Scientist: The target is the HMA domain of Arabidopsis heavy metal-associated isoprenylated plant protein 26: LQTVEIKVKMDCEGCERKVRRSVEGMKGVSSVTLEPKAHKVTVVGYVDPNKVVARMSHRTGKKVE

The starting antibody Fv is: VH: QVQLQQSGAELARPGASVKLSCKASGYTFTGYQINWVKQRTGQGLEWIGEIFILSGRTYYNEKFKGKATLTADKSSSTAYMQLSSLTSEDSAVYFCTRGNDDDDGTIDPYGYWGQGTLVTVSA VL: QAVVTQESALTTSPGETVTLTCRSSTGAVTTLDYANWVQEKPDHLFTGLIGGTSVRIPGVPARFSGSLIGDKAALTITGAQTEDEAIYFCALIYSSADVFGGGTKLTVL

In silico complex, binder last:
């Protein structure tokens, strides 16, 4: 079980939607929490943290950390 | 095996509300979002909105904010769309959809479709 | 706001290869637009064909393929069959909304 915290800029509702869509359907994910003001996404689940980061970056085209 | 079974046709008066259902089976309901799509006779398709079942988060096409409300009941694997303040412009067939289950990062929202629910708003 | 444009109609013959296109008013279609292709048959029978630009939905015949060609998304039917006569919609996934094209009526004669 992993908790992955990811830094990503989300300055609009549509941006939040794309970020959520990139990870919430990912196999093994138990929860996704977005904190746009903090530029933070928290993903909890049986997931590879590196795969979560890569998937978000690839699917959104955004700089993610 | 993925099935989206939609509720039956609705006949309503202007100003009323209707609540459409979309019962999912053959997969883990919380693993996918559900999208809703409108098709008017002689017109194309319009995206209404999306509900992420796991989080309960909804996103709407601006055109449908205040018109449509998306909800879901995890225990019955059923998504709902309520249409309020009906007008003749709301007469259409409404579909729910689920995305592809491809784990390789393609969660497309239009892989699987319900059979549609006809809503007729008559004066 | 964005408009997605498709050919209104195309005619092909059994065994021919036909390509349907999907253009975005906002610029070139990229993989970040996640083009989806959907088939509609009478009466209101919708079947997903392609998602994420090029990924075939399970059970969809191999003659259907998706790609990017120039600035557009494309659906190619290699060896069209009479049962492929249908209306084909593309959808592009923008941040604020998903947008469908007007649909292409494909006739197979």
């Amino acid at each position: 079980l992993q908790t992955v915290e990811i830094k990503v800029k989300m300055d609009c509702e549509g941006c939040e939607r794309k970020v959520r869509r990139s990870v919430e359907g990912m196999k093994g994910v138990s929860s996704v929490t977005l904190e746009p003001k903090a530029h933070k996404v928290t993903v909890v689940g049986y997931v590879d943290p590196n795969k979560v980061v890569a998937r978000m970056s690839h699917r959104t085209g955004k700089k993610v950390e | 095996q993925v099935q989206l079974q939609q509720s039956g046709a609705e006949l309503a008066r202007p100003g009323a509300s209707v609540k459409l259902s979309c019962k999912a089976s053959g997969y883990t309901f919380t693993g996918y979002q559900i999208n809703w799509v409108k098709q008017r006779t002689g017109q194309g398709l319009e995206w209404i909105g999306e509900i992420f079942i796991l989080s309960g988060r909804t996103y709407y096409n601006e055109k449908f904010k205040g018109k449509a409300t998306l909800t879901a009941d995890k225990s019955s694997s059923t998504a709902y769309m309520q249409l309020s303040s009906l007008t003749s412009e709301d007469s259409a067939v409404y579909f729910c959809t689920r995305g592809n289950d491809d784990d390789d990062g393609t969660i497309d929202p239009y892989g699987y479709w319900g059979q549609g629910t006809l809503v007729t708003v008559s004066a | 706001q964005a408009v997605v444009t498709q050919e209104s109609a195309l005619t092909t013959s059994p065994g021919e290869t036909v390509t349907l296109t999907c253009r975005s008013s906002t610029g070139a279609v990229t993989t970040l637009d996640y083009a989806n292709w959907v088939q509609e048959k009478p009466d209101h029978l919708f079947t997903g064909l392609i998602g994420g630009t090029s990924v075939r939905i399970p059970g969809v015949p191999a003659r259907f393929s998706g790609s990017l060609i120039g600035d557009k998304a494309a659906l190619t039917i290699t060896g069209a069959q009479t049962e492929d006569e249908a209306i084909y919609f593309c959808a592009l996934i923008y941040s604020s909304a998903d947008v469908f094209g007007g649909g292409t009526k494909l006739t197979v004669l």

Where do they meet?

Colleague: Mainly along two target helices, one bearing Arg17, Lys18, Arg20 and Arg21, the other Arg55, His58 and Arg59. The structures and binding outcomes here are all computed, not measured. H: and L: mark the antibody's heavy and light chains, each numbered sequentially; unprefixed residues are the target's.

Scientist: What does the first step, H:L54G, do?

Colleague: Predicted affinity falls. H:Leu54 in CDR-H2 rests against Glu24 and Ser30, while glycine only grazes Glu24. The lost packing probably matters.

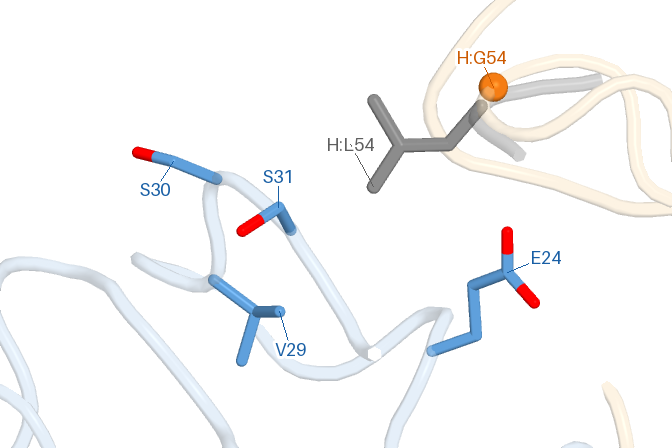
H:L54G near Glu24 and Ser30, with the old side chain gray, the new orange and target residues blue. These views use one predicted model apiece and draw its polar contacts as dashes; the text goes by what most predictions agree on, which may be fewer bonds.

Scientist: And H:I107E?

Colleague: Predicted affinity rises, making this the working design. The CDR-H3 isoleucine hardly reaches Arg59, but glutamate packs against and forms salt bridges with both Arg21 and Arg59. Pairing with positive charges on both helices likely explains the gain.

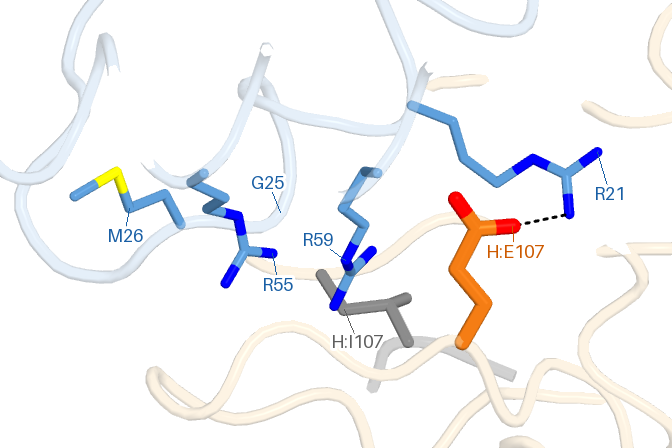
H:I107E with Arg21 and Arg59.

Scientist: What about H:G31S + H:N35R + H:P109A + L:L32P?

Colleague: Together they make predicted affinity fall. L:Pro32 adds a backbone hydrogen bond to Lys18, but H:Arg35 puts positive charge near Arg21, and H:Glu107 stops packing there. Repulsion is plausible, though no substitution is tested alone.

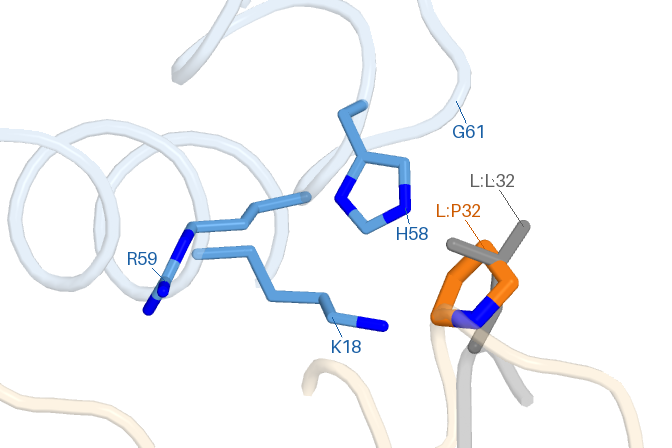
L:L32P with Lys18, His58 and Arg59.

Scientist: H:G105V?

Colleague: Predicted affinity holds level. Valine packs against His58, which glycine only brushes, without evident benefit. We keep glycine.

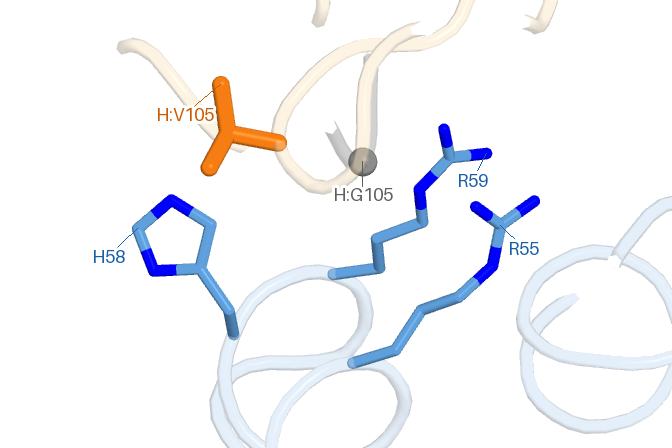
H:G105V with Arg55, His58 and Arg59.

Scientist: Does L:S95D change anything?

Colleague: Predicted affinity barely moves, so serine stays. This CDR-L3 aspartate gains a salt bridge to Lys18, but the position's backbone bond to Arg17 goes, as does H:Glu107's packing on Arg59. These may cancel.

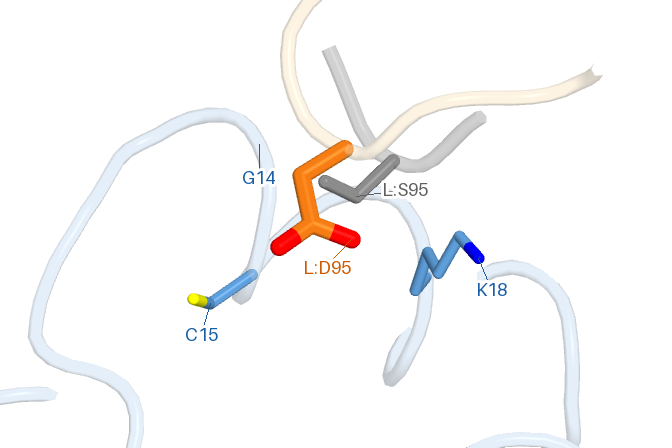
L:S95D with Gly14 and Lys18.

Scientist: How about H:F52L + L:Y34N + L:Y94I + L:D98Y?

Colleague: Predicted affinity falls sharply, and the complex cannot be modelled reliably. The old residues engage Arg17, Arg20, Arg21, Glu24 and Arg59, including salt bridges from L:Asp98 to Arg17 and Arg21. Disturbing so much at once may be the trouble.

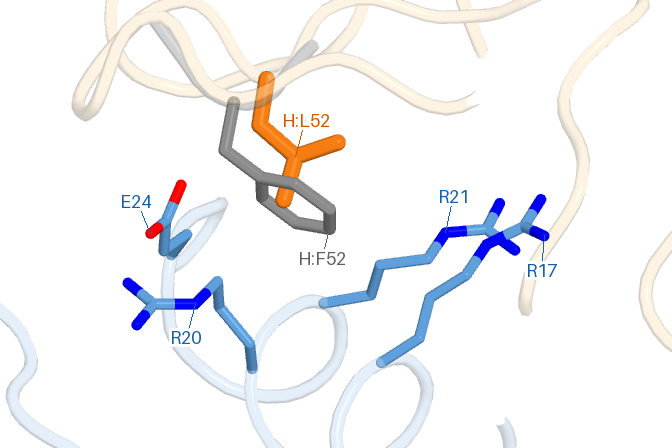
H:F52L with Arg20, Arg21 and Glu24.

Scientist: And H:Q33D + H:R57T + H:G105Y + H:E107P?

Colleague: Again predicted affinity falls. H:Asp33 pairs with Arg21 and H:Tyr105 packs against Arg55, but H:Pro107 forfeits both of glutamate's salt bridges, and H:Thr57 loses one to Glu13. I suspect the proline, without proof.

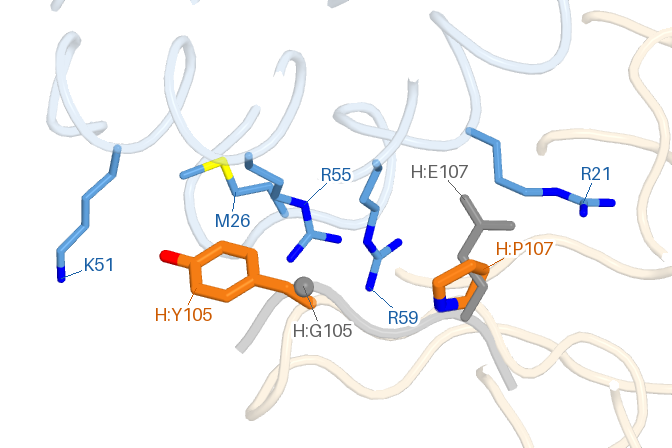
H:G105Y + H:E107P with Arg21, Arg55 and Arg59.

Scientist: What does H:F52L do alone?

Colleague: Predicted affinity falls. Leucine still touches Arg20, Arg21 and Glu24, but neighbouring H:Ser55 and H:Tyr59 lose their hydrogen bonds to Arg20. The flat ring may hold that arginine in place for them.

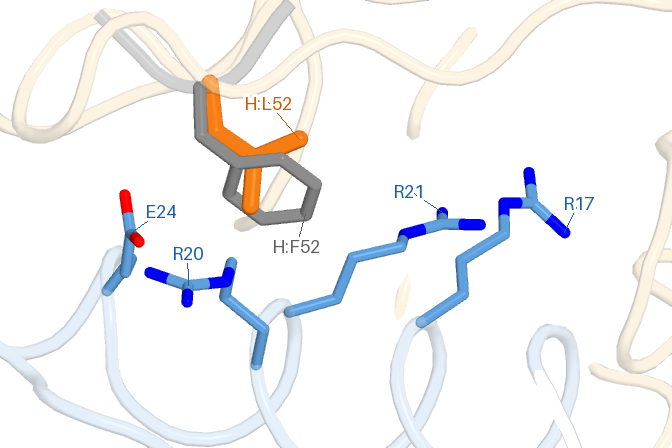
H:F52L with Arg17, Arg20, Arg21 and Glu24.

Scientist: Next, H:R57L + H:T106V + H:P109Q + L:Y94M?

Colleague: This set makes predicted affinity fall. H:Val106 and L:Met94 preserve their backbone bonds, and H:Gln109 packs against Arg21. However, the Glu13 bridge from H:57 disappears, along with H:Ser55's bond to Arg20 and H:Tyr59's packing on it. A looser grip on Arg20 may contribute.

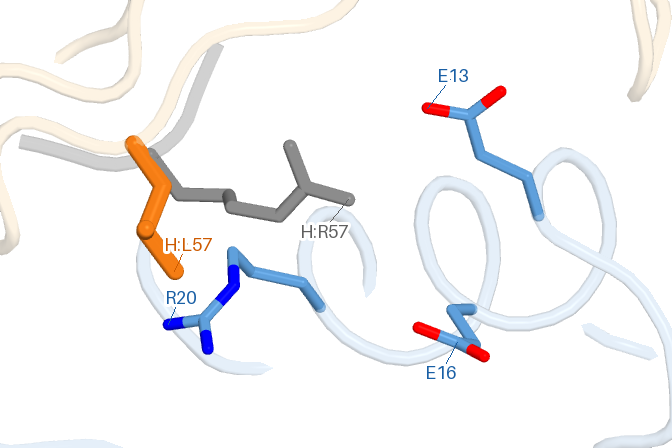
H:R57L with Glu13 and Arg20.

Scientist: H:I53L?

Colleague: Predicted affinity is essentially unchanged. Both side chains only skim Glu24, and we retain isoleucine.

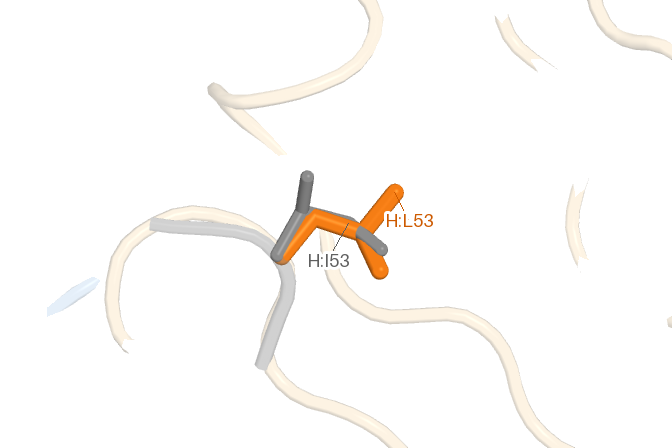
H:I53L, with no target residue near enough to draw.

Scientist: What happens with H:R57V + H:D101E + H:G105Y + L:Y94G?

Colleague: Predicted affinity rises, and all four enter the working design. H:Val57 gives up the Glu13 bridge but packs against Arg20 without arginine's like charge. The longer H:Glu101 reaches Lys27 for a salt bridge, H:Tyr105 lies against His58, and L:Gly94's backbone bonds to Arg21 as well as Arg17. None earns sole credit: H:Tyr105 and uncharged residues at H:57 also appear in losing sets.

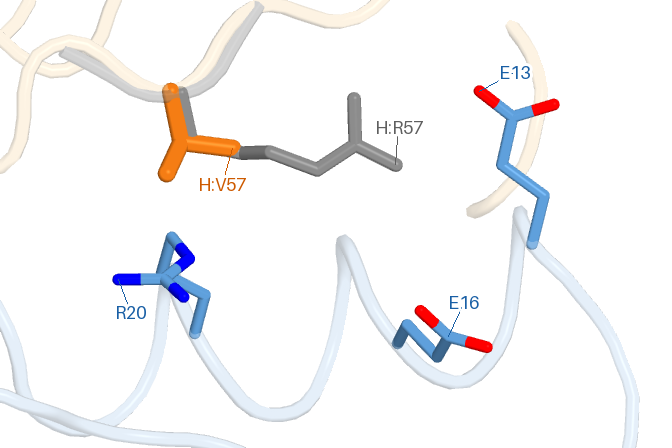
H:R57V with Glu13, Glu16 and Arg20.

Scientist: And H:Y59V + H:E101Y + L:Y34N + L:G94R?

Colleague: Predicted affinity falls steeply. H:Tyr59 spans Glu13, Glu16, Arg17 and Arg20, whereas valine reaches only Arg17. The Lys27 bridge vanishes, L:Asn34 has no lasting contact, and L:Arg94 loses the backbone bond to Arg21. The losses probably add up.

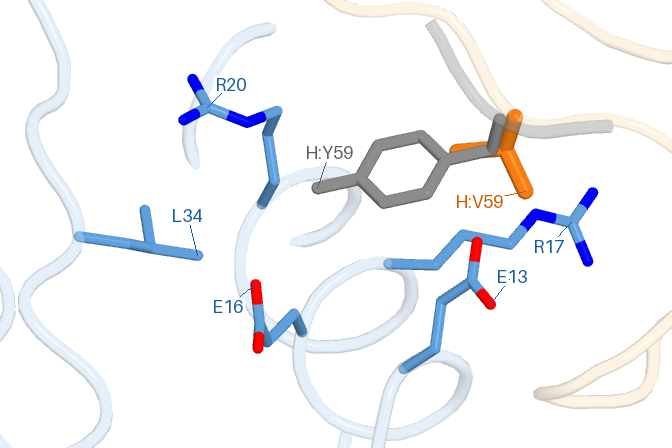
H:Y59V with Glu13, Glu16, Arg17 and Arg20.

Scientist: What about H:D104F?

Colleague: Predicted affinity stays about the same, so it is not adopted. The ring adds packing on Ala54 and Arg55 and keeps the backbone bond to Arg59. Losing an acid near this basic helix might offset that.

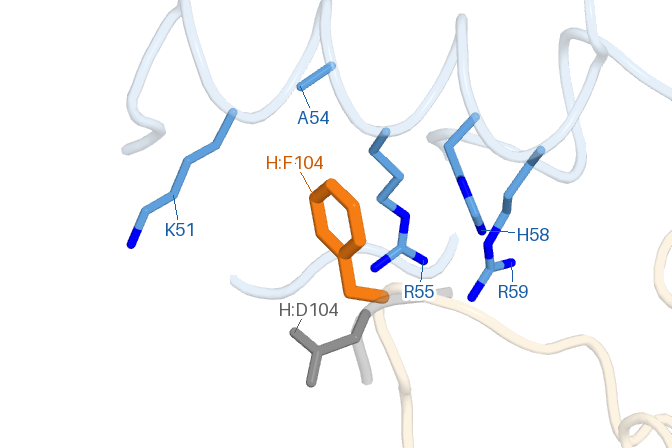
H:D104F with Ala54, Arg55 and Arg59.

Scientist: And H:D104F + H:T106S + H:D108S + H:P109A?

Colleague: Here predicted affinity rises, giving a new working design. H:Phe104 also reaches Lys51, H:Ser106 keeps the backbone bond to Arg59, and H:Tyr105 gains one to His58, although L:Asp98 loses its Arg21 bridge. H:108 and H:109 make no stable contact before or after. Since phenylalanine alone is neutral, its companions may help CDR-H3 settle against the helix.

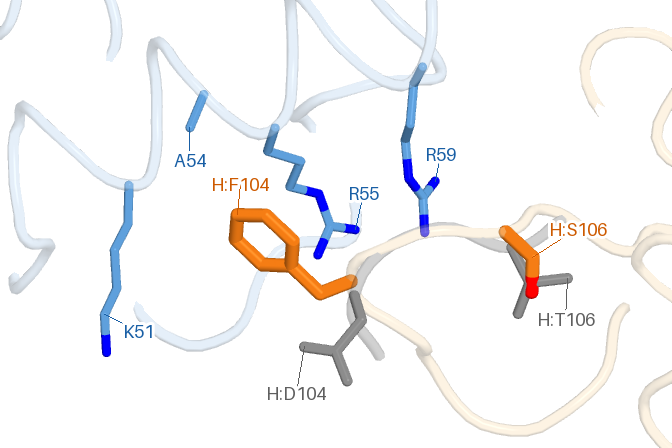
H:D104F + H:T106S with Lys51, Ala54, Arg55 and Arg59.

Scientist: How does H:L54I + H:S55A + H:Y59R + H:E107P fare?

Colleague: Predicted affinity falls heavily, with no trustworthy model of the complex. Alanine lacks serine's hydroxyl for bonding to Arg20 and Glu24, proline cannot form salt bridges, and H:Arg59 would face Arg17 and Arg20. Any could contribute.

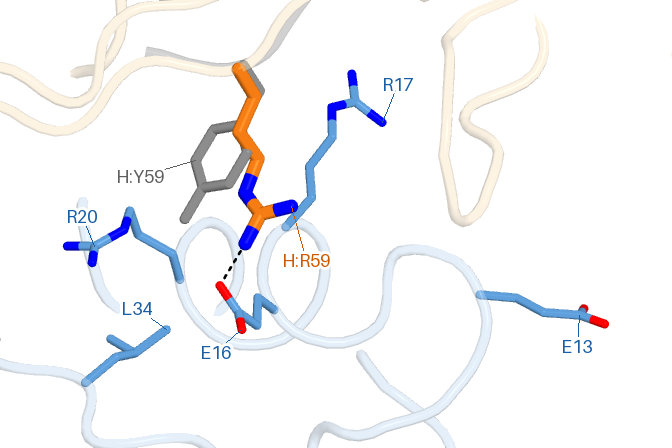
H:Y59R with Glu13, Arg17 and Arg20.

Scientist: And the reversion L:G94Y?

Colleague: Predicted affinity hardly shifts, so glycine remains. The backbone bond to Arg17 survives while that to Arg21 goes, suggesting the latter adds little here.

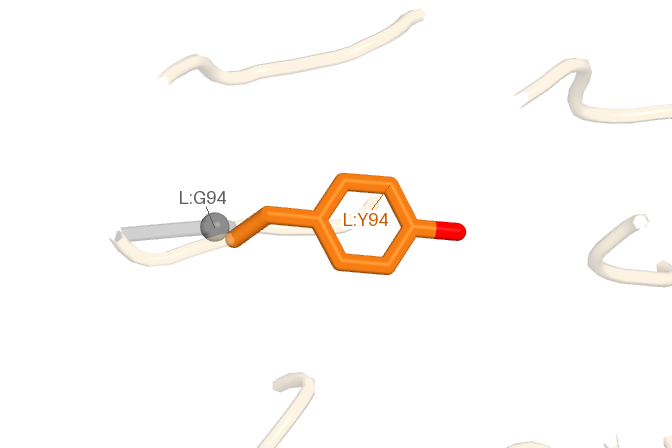
L:G94Y, with no target residue near enough to draw.

Scientist: Which design comes out best overall?

Colleague: The one carrying H:R57V + H:D101E + H:D104F + H:G105Y + H:T106S + H:I107E + H:D108S + H:P109A + L:Y94G. Its interface is confidently modelled, and its predicted affinity is far above the start's.

Its sequence is: VH: QVQLQQSGAELARPGASVKLSCKASGYTFTGYQINWVKQRTGQGLEWIGEIFILSGVTYYNEKFKGKATLTADKSSSTAYMQLSSLTSEDSAVYFCTRGNEDDFYSESAYGYWGQGTLVTVSA VL: QAVVTQESALTTSPGETVTLTCRSSTGAVTTLDYANWVQEKPDHLFTGLIGGTSVRIPGVPARFSGSLIGDKAALTITGAQTEDEAIYFCALIGSSADVFGGGTKLTVL

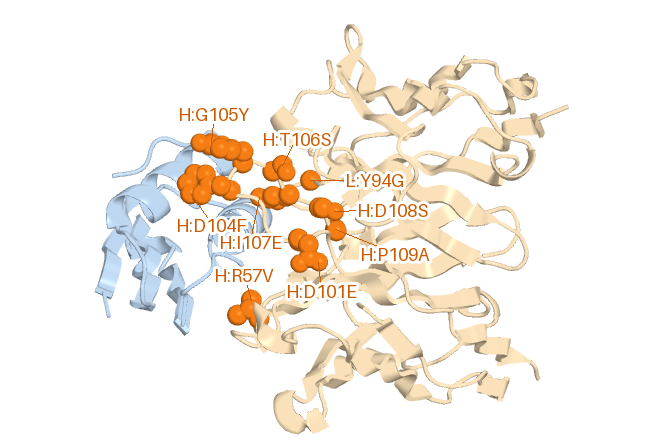
The final complex, with the target pale blue, the binder pale orange and changed side chains as orange spheres.

Scientist: So what does this target want?

Colleague: The predictions favor acids placed against its arginines. The clearest case is H:Glu107 between Arg21 and Arg59. In the final model, H:Glu50 and L:Asp98 also pair with Arg17, and H:Asp102 with Arg55 and Arg59. An extra salt bridge need not help, as L:S95D shows.

In CDR-H2 they favor aromatic H:Phe52 across Arg20, Arg21 and Glu24, and a packing side chain such as leucine at H:54. With evidence only from combined substitutions, they also favor H:Ser55 and H:Tyr59 hydrogen bonding to Arg20, and aromatic H:104 and H:105 along the other helix, where CDR-H3's backbone holds Arg59.

They argue against leucine at H:52 and glycine at H:54. More tentatively, avoid proline at H:107, replacing H:Tyr59 or L:Tyr34, and adding positive charge beside the target's arginines.